Engineer: A lone tyrosine stands out in the mostly helical site on our target, a DNA-binding MarR family transcriptional regulator from Novosphingobium.

The target's sequence: MASDAAPPATIEALEAQLSYLINRLASHGQSRLGAMLKQSGASLIVLRTLSVLHIEGGLTINEIAERTFSEQSKASRTIDSMVAAGLVERHTPDNDLRRREVVLTQAGRKLLLDCWPQMELFNALVCKGISEEDLATTRRVLMAMTANLRP

The starting minibinder, 81 residues long: MDDEELREEREELIDALETLERAMPDYEEKLAERVERIENGYDFYTEEDEDLEDDYYAPVFKARGHRNRIAEIDRELERNR

In silico complex, binder last:
């Protein structure tokens, strides 16, 4: 599995490299999904935040930042904005009075549900014309590539 | 809070909404231009695009909060009739 040390000789060869393909796909996907979510009133970071809170219930700001792959200061500003909009609220659980959690409100859950058809349309667009066998392989390969980069 | 205070707050919220909504088309135009450039391969989606989205959504979320408060005020005024 050794590769040549030489740089690609053509633009086509450069653009076929897996790192380039992954970066381009992520860039186009984020731009397209952000545009699609606009009619539902959520940004990408808000959708990610709603999703992790829906799945895990109450999370601290640090946990939200970790799950959404954002800096703690950006997560904090996003949460402040979402509190002001009534989408989330701060909560101190009965079993740990030092823990400051963020939890979804009914309005936050509704926004997540309103956005989800757009997320499904985006996923269908990305996967259009690709067999389930190829998607399963792609999923396994991407997970393996991600694992190779962990310390 | 008495009905006169509620009506004053409602009026302030409506004025704030109009100001927020007046600013939104400039951000919408900027966002649309970025989408076009990224889809045509001129640029990559970057942290600057996230910041632009944040600048757009801050007033969007503030406007949502104002609309929610106006609706709450309207329900309270109706109950007081």
């Amino acid at each position: 599995m050794a590769s040549d040390a030489a740089p690609p000789a053509t633009i086509e060869a450069l653009e076929a490299q897996l790192s380039y393909l992954i970066n381009r796909l992520a860039s186009h996907g984020q731009s397209r999904l952000g545009a699609m979510l606009k009619q539902s009133g959520a940004s990408l970071i808000v959708l990610r935040t709603l999703s992790v809170l829906h799945i895990e219930g109450g999370l601290t700001i640090n946990e939200i930042a970790e799950r959404t792959f954002s800096e703690q200061s950006k997560a904090s500003r996003t949460i402040d904005s979402m509190v002001a909009a009534g989408l989330v609220e701060r909560h101190t659980p009965d079993n740990d009075l030092r823990r400051r959690e963020v939890v979804l409100t009914q309005a936050g859950r509704k926004l997540l549900l309103d956005c989800w058809p757009q997320m499904e349309l985006f996923n269908a667009l990305v996967c259009k014309g690709i067999s389930e066998e190829d998607l399963a392989t792609t999923r396994r390969v991407l997970m393996a590539m991600t694992a190779n980069l962990r310390p | 809070m008495d009905d006169e205070e509620l009506r004053e707050e409602r009026e302030e919220l409506i004025d704030a909404l109009e100001t927020l909504e007046r600013a939104m088309p400039d951000y919408e135009e900027k966002l649309a231009e970025r989408v076009e450039r990224i889809e045509n391969g001129y640029d990559f989606y970057t942290e600057e695009d996230e910041d632009l989205e944040d600048d757009y959504y801050a007033p969007v979320f503030k406007a949502r909060g104002h609309r929610n408060r106006i609706a709450e005020i309207d329900r309270e005024l109706e109950r007081n009739r």

Analyst: Every structure and outcome here is computed, with nothing measured. Each candidate edits the baseline, the best binder so far.

Engineer: Take arginine in place of Ile38 in helix 1, with phenylalanine in place of Asp54, tyrosine in place of Phe61 and alanine in place of Arg64 in helix 2. Which binds more tightly, candidate or baseline?

Analyst: The baseline, by prediction. Neither docks convincingly, so contacts cannot explain it.

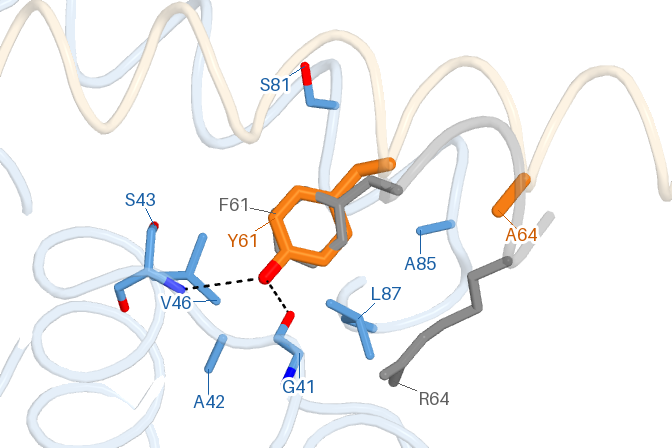
Tyrosine in place of Phe61 and alanine in place of Arg64 near target Val46, Ser81 and Leu87, with old side chains gray, new ones orange and target residues blue. In every panel, a dashed line is a polar contact in that particular model; the description keeps to bonds found in a majority of the models.

Engineer: How is binding affected by glutamine in place of loop residue Tyr45, plus phenylalanine in place of both Asp51 and Tyr57 and glutamate in place of Arg64 in helix 2?

Analyst: It is predicted to become less favourable, again without a reliable pose to interpret.

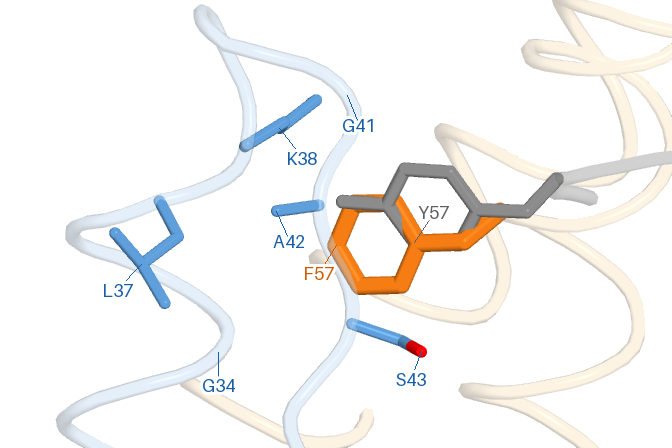
Phenylalanine in place of Tyr57, near target Lys38, Gly41 and Ser43.

Engineer: What's the verdict on aspartate in place of Glu39 in helix 1 and serine in place of Asp43 in the loop?

Analyst: Unfavourable, with weaker predicted binding. The binder's placement remains uncertain, so we keep the starting design.

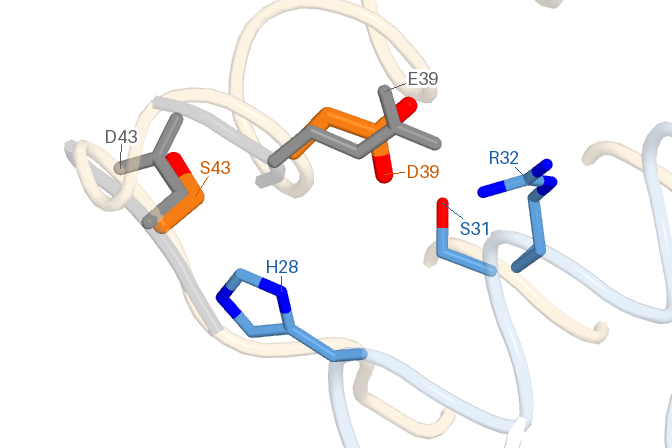
Aspartate in place of Glu39 and serine in place of Asp43, with target His28, Ser31 and Arg32.

Engineer: Would phenylalanine in place of Tyr57 and valine in place of Ala58, in helix 2, help or hurt?

Analyst: Help, the model says, and this becomes the baseline. A credible pose appears, with Phe57 against target Lys38, Gly41, Ala42 and Ser43, and Val58 grazing target Ser81. Those small residues may leave room for a flat ring, though Phe57 gave no such pose among different edits earlier.

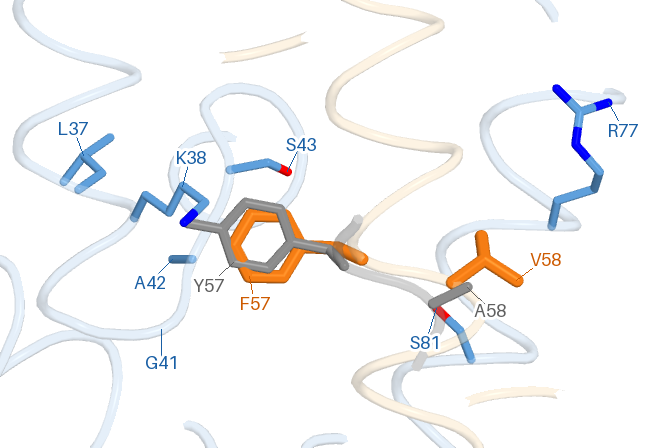
Phenylalanine in place of Tyr57 and valine in place of Ala58, with target Lys38, Gly41 and Ser81.

Engineer: Is recognition compromised by serine in place of Val35 in helix 1, asparagine in place of Phe44 in the loop, valine in place of Glu53 and glutamine in place of Phe57?

Analyst: Yes, in the prediction, and the pose becomes unreliable. Val35 and Glu53 only brush the target, whereas Phe44 rests on target Asn23, Arg24 and Ser27. Removing both packed rings is the likely cost.

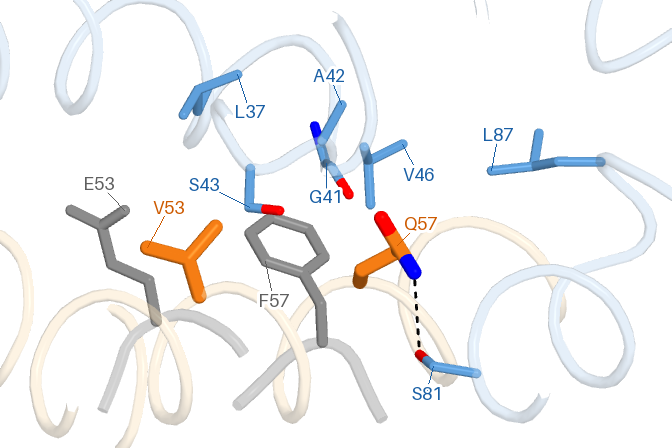
Glutamine in place of Phe57 and valine in place of Glu53, with target Gly41, Ala42 and Ser43.

Engineer: Say what aspartate in place of Ile38 and threonine in place of Phe57 do to the interaction.

Analyst: They loosen it greatly in the model, leaving no dependable pose. In the baseline, Ile38 packs against target Ser31 and its backbone hydrogen-bonds to target Arg24. Both replacements are smaller and more polar, so either could spoil the packing.

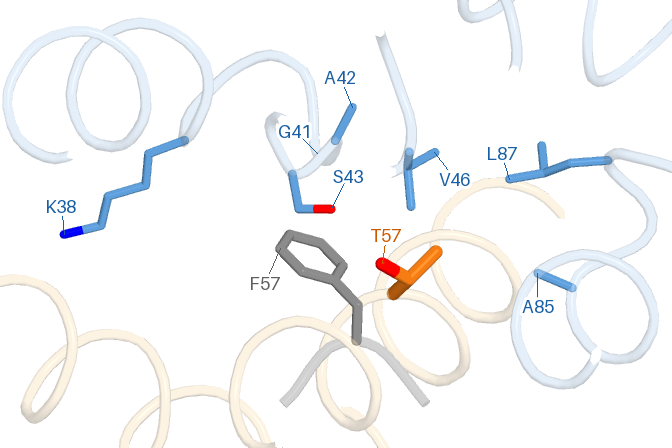
Threonine in place of Phe57, near target Lys38, Gly41 and Ala42.

Engineer: Compare the baseline with valine in place of both Ile14 and Ile38, alanine in place of Asp43 and tryptophan in place of Phe44. Which binds more tightly?

Analyst: The baseline is expected to, and the candidate has no clear pose. Ile14, in helix 1, makes no lasting contact, but the other three all meet target Arg24, Asp43 through a backbone hydrogen bond. Changing them together may unsettle that patch.

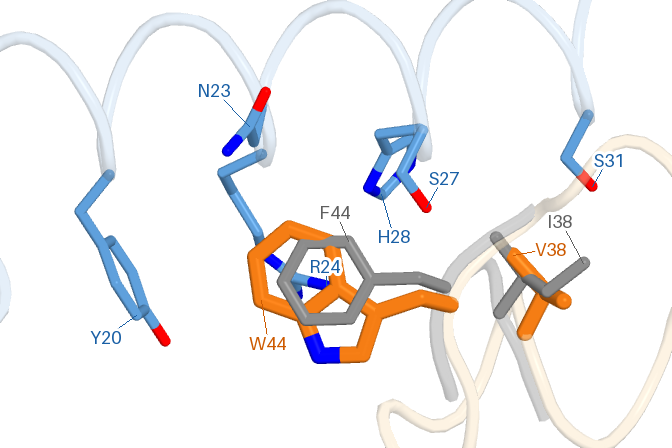
Tryptophan in place of Phe44 and valine in place of Ile38, with target Tyr20, Arg24 and Ser31.

Engineer: How does binding respond to tyrosine in place of Val35 and, in helix 2, glutamine in place of Glu47?

Analyst: It is predicted to improve, so both carry forward. Tyr35 lies against target Ser31 and Ala35, which valine only skims. Glu47 sits near the like charge of target Glu71, while neutral Gln47 lightly touches target Lys74. Fuller packing and less repulsion could both contribute.

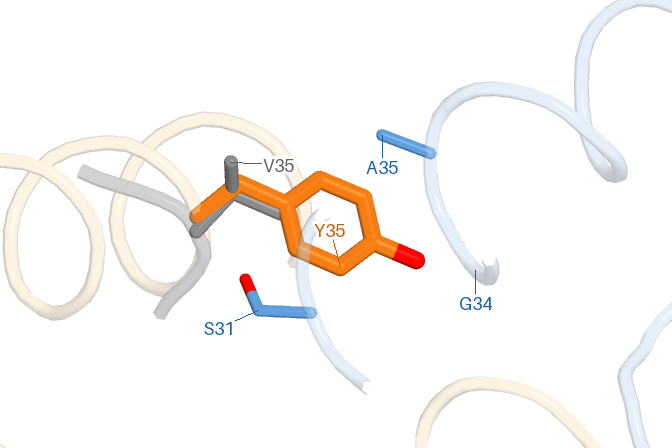
Tyrosine in place of Val35, with target Ser31, Gly34 and Ala35.

Engineer: Your verdict on tryptophan in place of Phe44, tyrosine in place of Phe61, phenylalanine in place of Lys62 and isoleucine in place of Arg64?

Analyst: Favourable: modelled binding improves, giving a new baseline. Trp44 adds target Tyr20 and Arg24 to its predecessor's contacts with Asn23 and Ser27. Tyr61 keeps the packing on target Val46, Ser81, Met82, Ala85 and Leu87, and gains a hydrogen bond to the target's Gly41 backbone. Phe62 covers target Asp80, Ser81 and Ala84, where lysine has no stable contact, and Ile64 takes over against target Ala85. No edit gets sole credit, and Trp44 and Tyr61 each appeared in a losing combination.

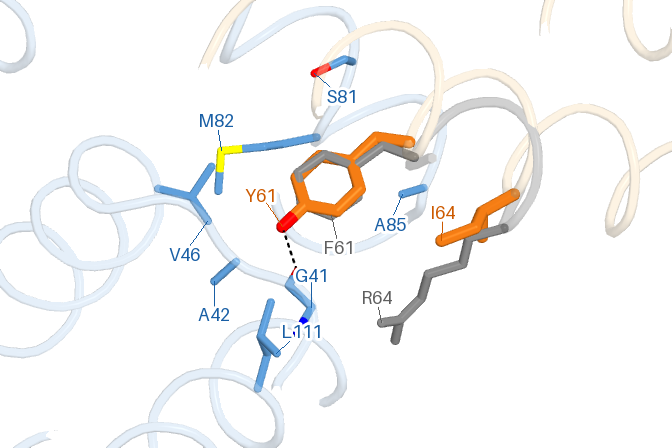
Tyrosine in place of Phe61 and isoleucine in place of Arg64, with target Gly41, Val46, Met82 and Ala85.

Engineer: Would alanine in place of Arg22 and valine in place of Ile38, both in helix 1, help or hurt?

Analyst: Neither, really, by prediction, so the baseline stays. Position 22 makes no lasting contact either way, and valine meets target Ser31 as isoleucine does.

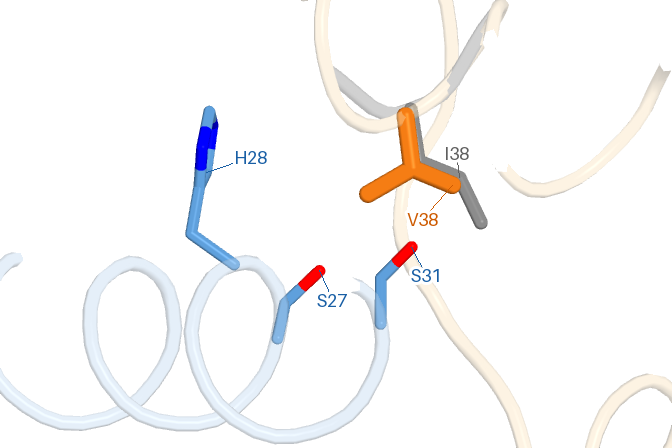
Valine in place of Ile38, with target Ser27, His28 and Ser31.

Engineer: Is recognition compromised by glutamate in place of Ala32, alanine in place of Glu33, and valine in place of both Ile38 and Pro59?

Analyst: No, predicted recognition improves, and all four are kept. The contacts don't explain it: Val38 still meets target Ser31, and the others never engage steadily. Removing proline might stabilise helix 2, but that is conjecture.

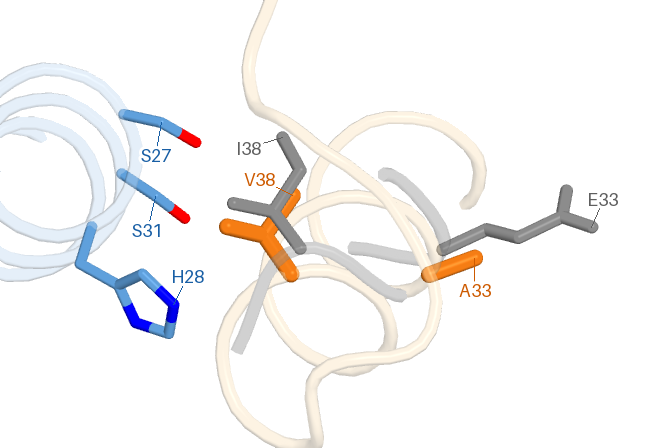
Valine in place of Ile38 and alanine in place of Glu33, with target Ser27, His28 and Ser31.

Engineer: What do glutamate in place of Asp51 and tyrosine in place of Phe57 do?

Analyst: Nothing notable; the modelled interaction holds, and so does the baseline. Position 51 loses its salt bridge to target Lys74. Tyr57 retains target Gly41, Ala42 and Ser43 but not Lys38. Either ring seems workable in this setting.

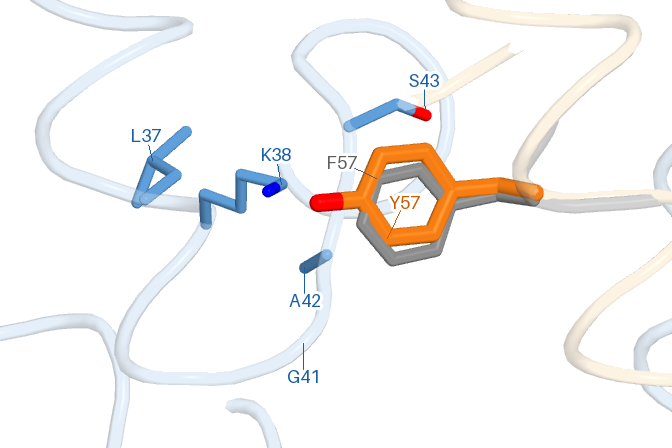
Tyrosine in place of Phe57, with target Lys38, Gly41 and Ser43.

Engineer: With aspartate in place of the binder's Gly41, in helix 1, and valine in place of Glu53, which binds more tightly, candidate or baseline?

Analyst: The candidate, in the model, so it takes over. Asp41 has no steady partner and Val53 just brushes target Ser43. The gain may be indirect: binder Tyr42 now packs on target Arg24 and His28, with a backbone hydrogen bond to that arginine, although binder Asp54 leaves target Ile45.

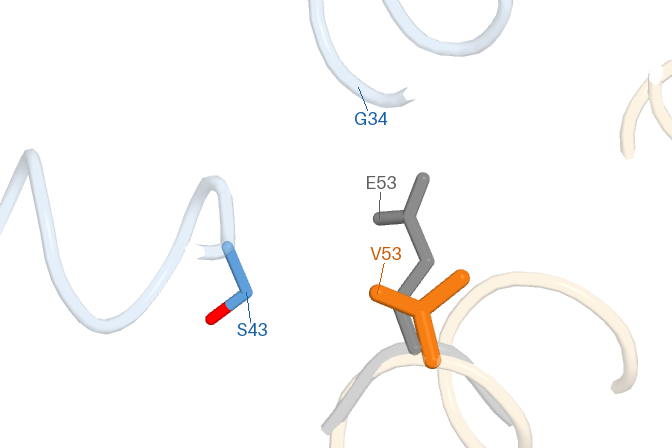
Valine in place of Glu53, with target Gly34 and Ser43.

Engineer: How is binding affected by phenylalanine in place of Tyr35, isoleucine in place of Glu39, glycine in place of Glu50 and tyrosine in place of Phe62?

Analyst: Predicted binding weakens sharply. Ile39 touches target Arg32 but cannot form glutamate's salt bridge, and Phe35 loses target Ser31. Gly50 gives up a faint contact with target Leu44 and may loosen helix 2. Tyr62 keeps the same partners, so the other three are likelier causes.

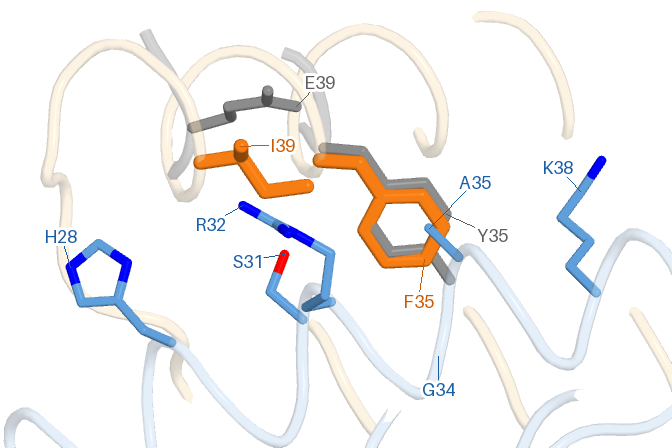
Phenylalanine in place of Tyr35 and isoleucine in place of Glu39, with target Ser31, Arg32 and Ala35.

Engineer: And the verdict on glutamate in place of Asp51 with glutamine in place of Tyr61?

Analyst: Strongly unfavourable, with much weaker computed binding. Gln61 hydrogen-bonds to the target's Ser40 backbone instead of Gly41 and keeps only Leu87 of the ring's packing partners. Glu51 loses target Lys74, and binder Tyr42 disengages. Since Glu51 was tolerated earlier, the missing ring is the main suspect.

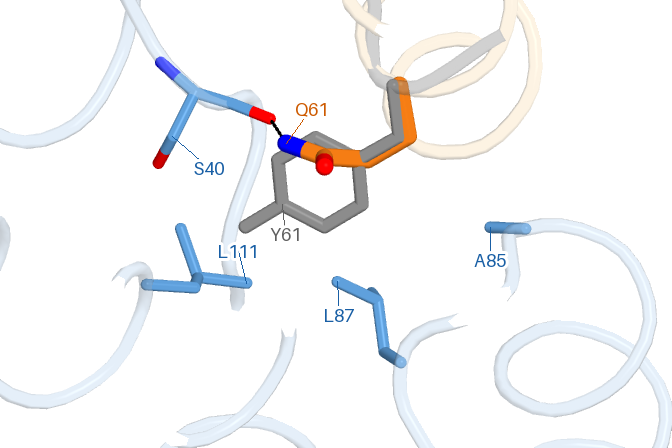
Glutamine in place of Tyr61, with the old binder laid onto the new pose, near target Ser40, Ala85 and Leu87.

Engineer: Would tryptophan in place of Tyr45 and glutamate in place of Val58 help or hurt?

Analyst: Neither, according to the model, so we keep the baseline. Trp45 preserves the backbone hydrogen bond to target Ser27 and the packing there and on Gln30 and Ser31. Glu58 trades packing on target Arg77 for a salt bridge. Binder Asp41 engages target Arg24 and His28 as Tyr42 lets go, so gains and losses may cancel.

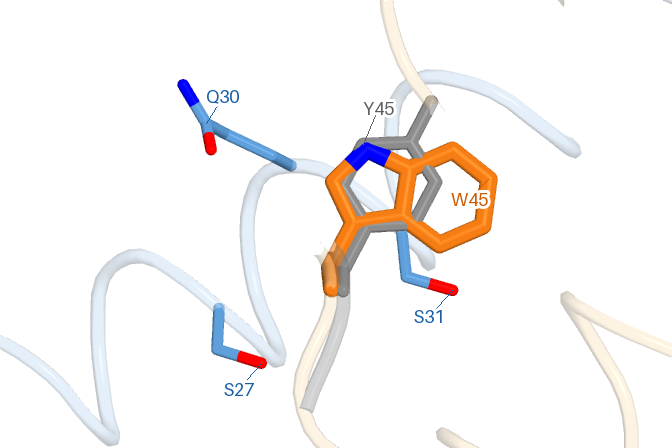
Tryptophan in place of Tyr45, with target Ser27, Gln30 and Ser31.

Engineer: Which design is best overall?

Analyst: The baseline that introduced Asp41 and Val53. Its modelled interface is confident, and it is predicted to bind far better than the start.

Its sequence: MDDEELREEREELIDALETLERAMPDYEEKLEARYERVENDYDWYTQEDEDLVDDYFVVVYFAIGHRNRIAEIDRELERNR

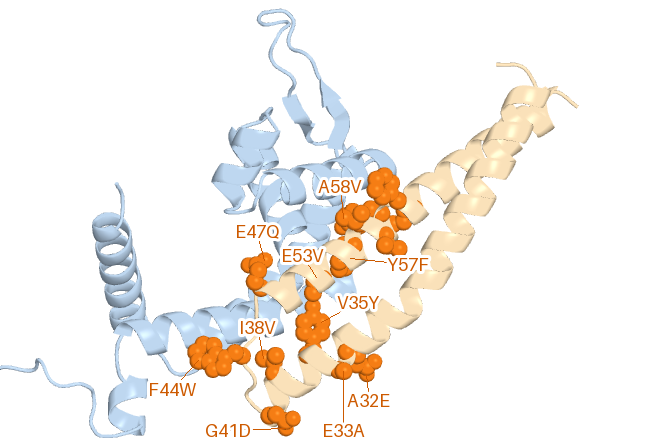
The whole final complex, target pale blue and binder pale orange, with side chains that differ from the start as orange spheres.

Engineer: So what does this target want?

Analyst: The predictions favour aromatic rings spread over two patches. On the target helix running from Tyr20 to Ala35, that means binder Tyr35, Tyr42, Trp44 and tyrosine or tryptophan at 45, with valine or isoleucine at 38. On the other patch, they favour phenylalanine or tyrosine at 57 over target Gly41 to Ser43, Tyr61 against target Val46, Met82 and Leu87, and Phe62 and Ile64 beside target Ala84 and Ala85.

Acidic side chains complement the basic residues nearby: binder Glu39 pairs with target Arg32, Asp51 and Asp54 with target Lys74, and Asp55 with target Arg77. The predictions argue against polar replacements for the rings at 44, 57 and 61, aspartate at 38, losing the acid at 39, and an acid near target Glu71. These edits all came in groups, so each single-position preference remains an inference.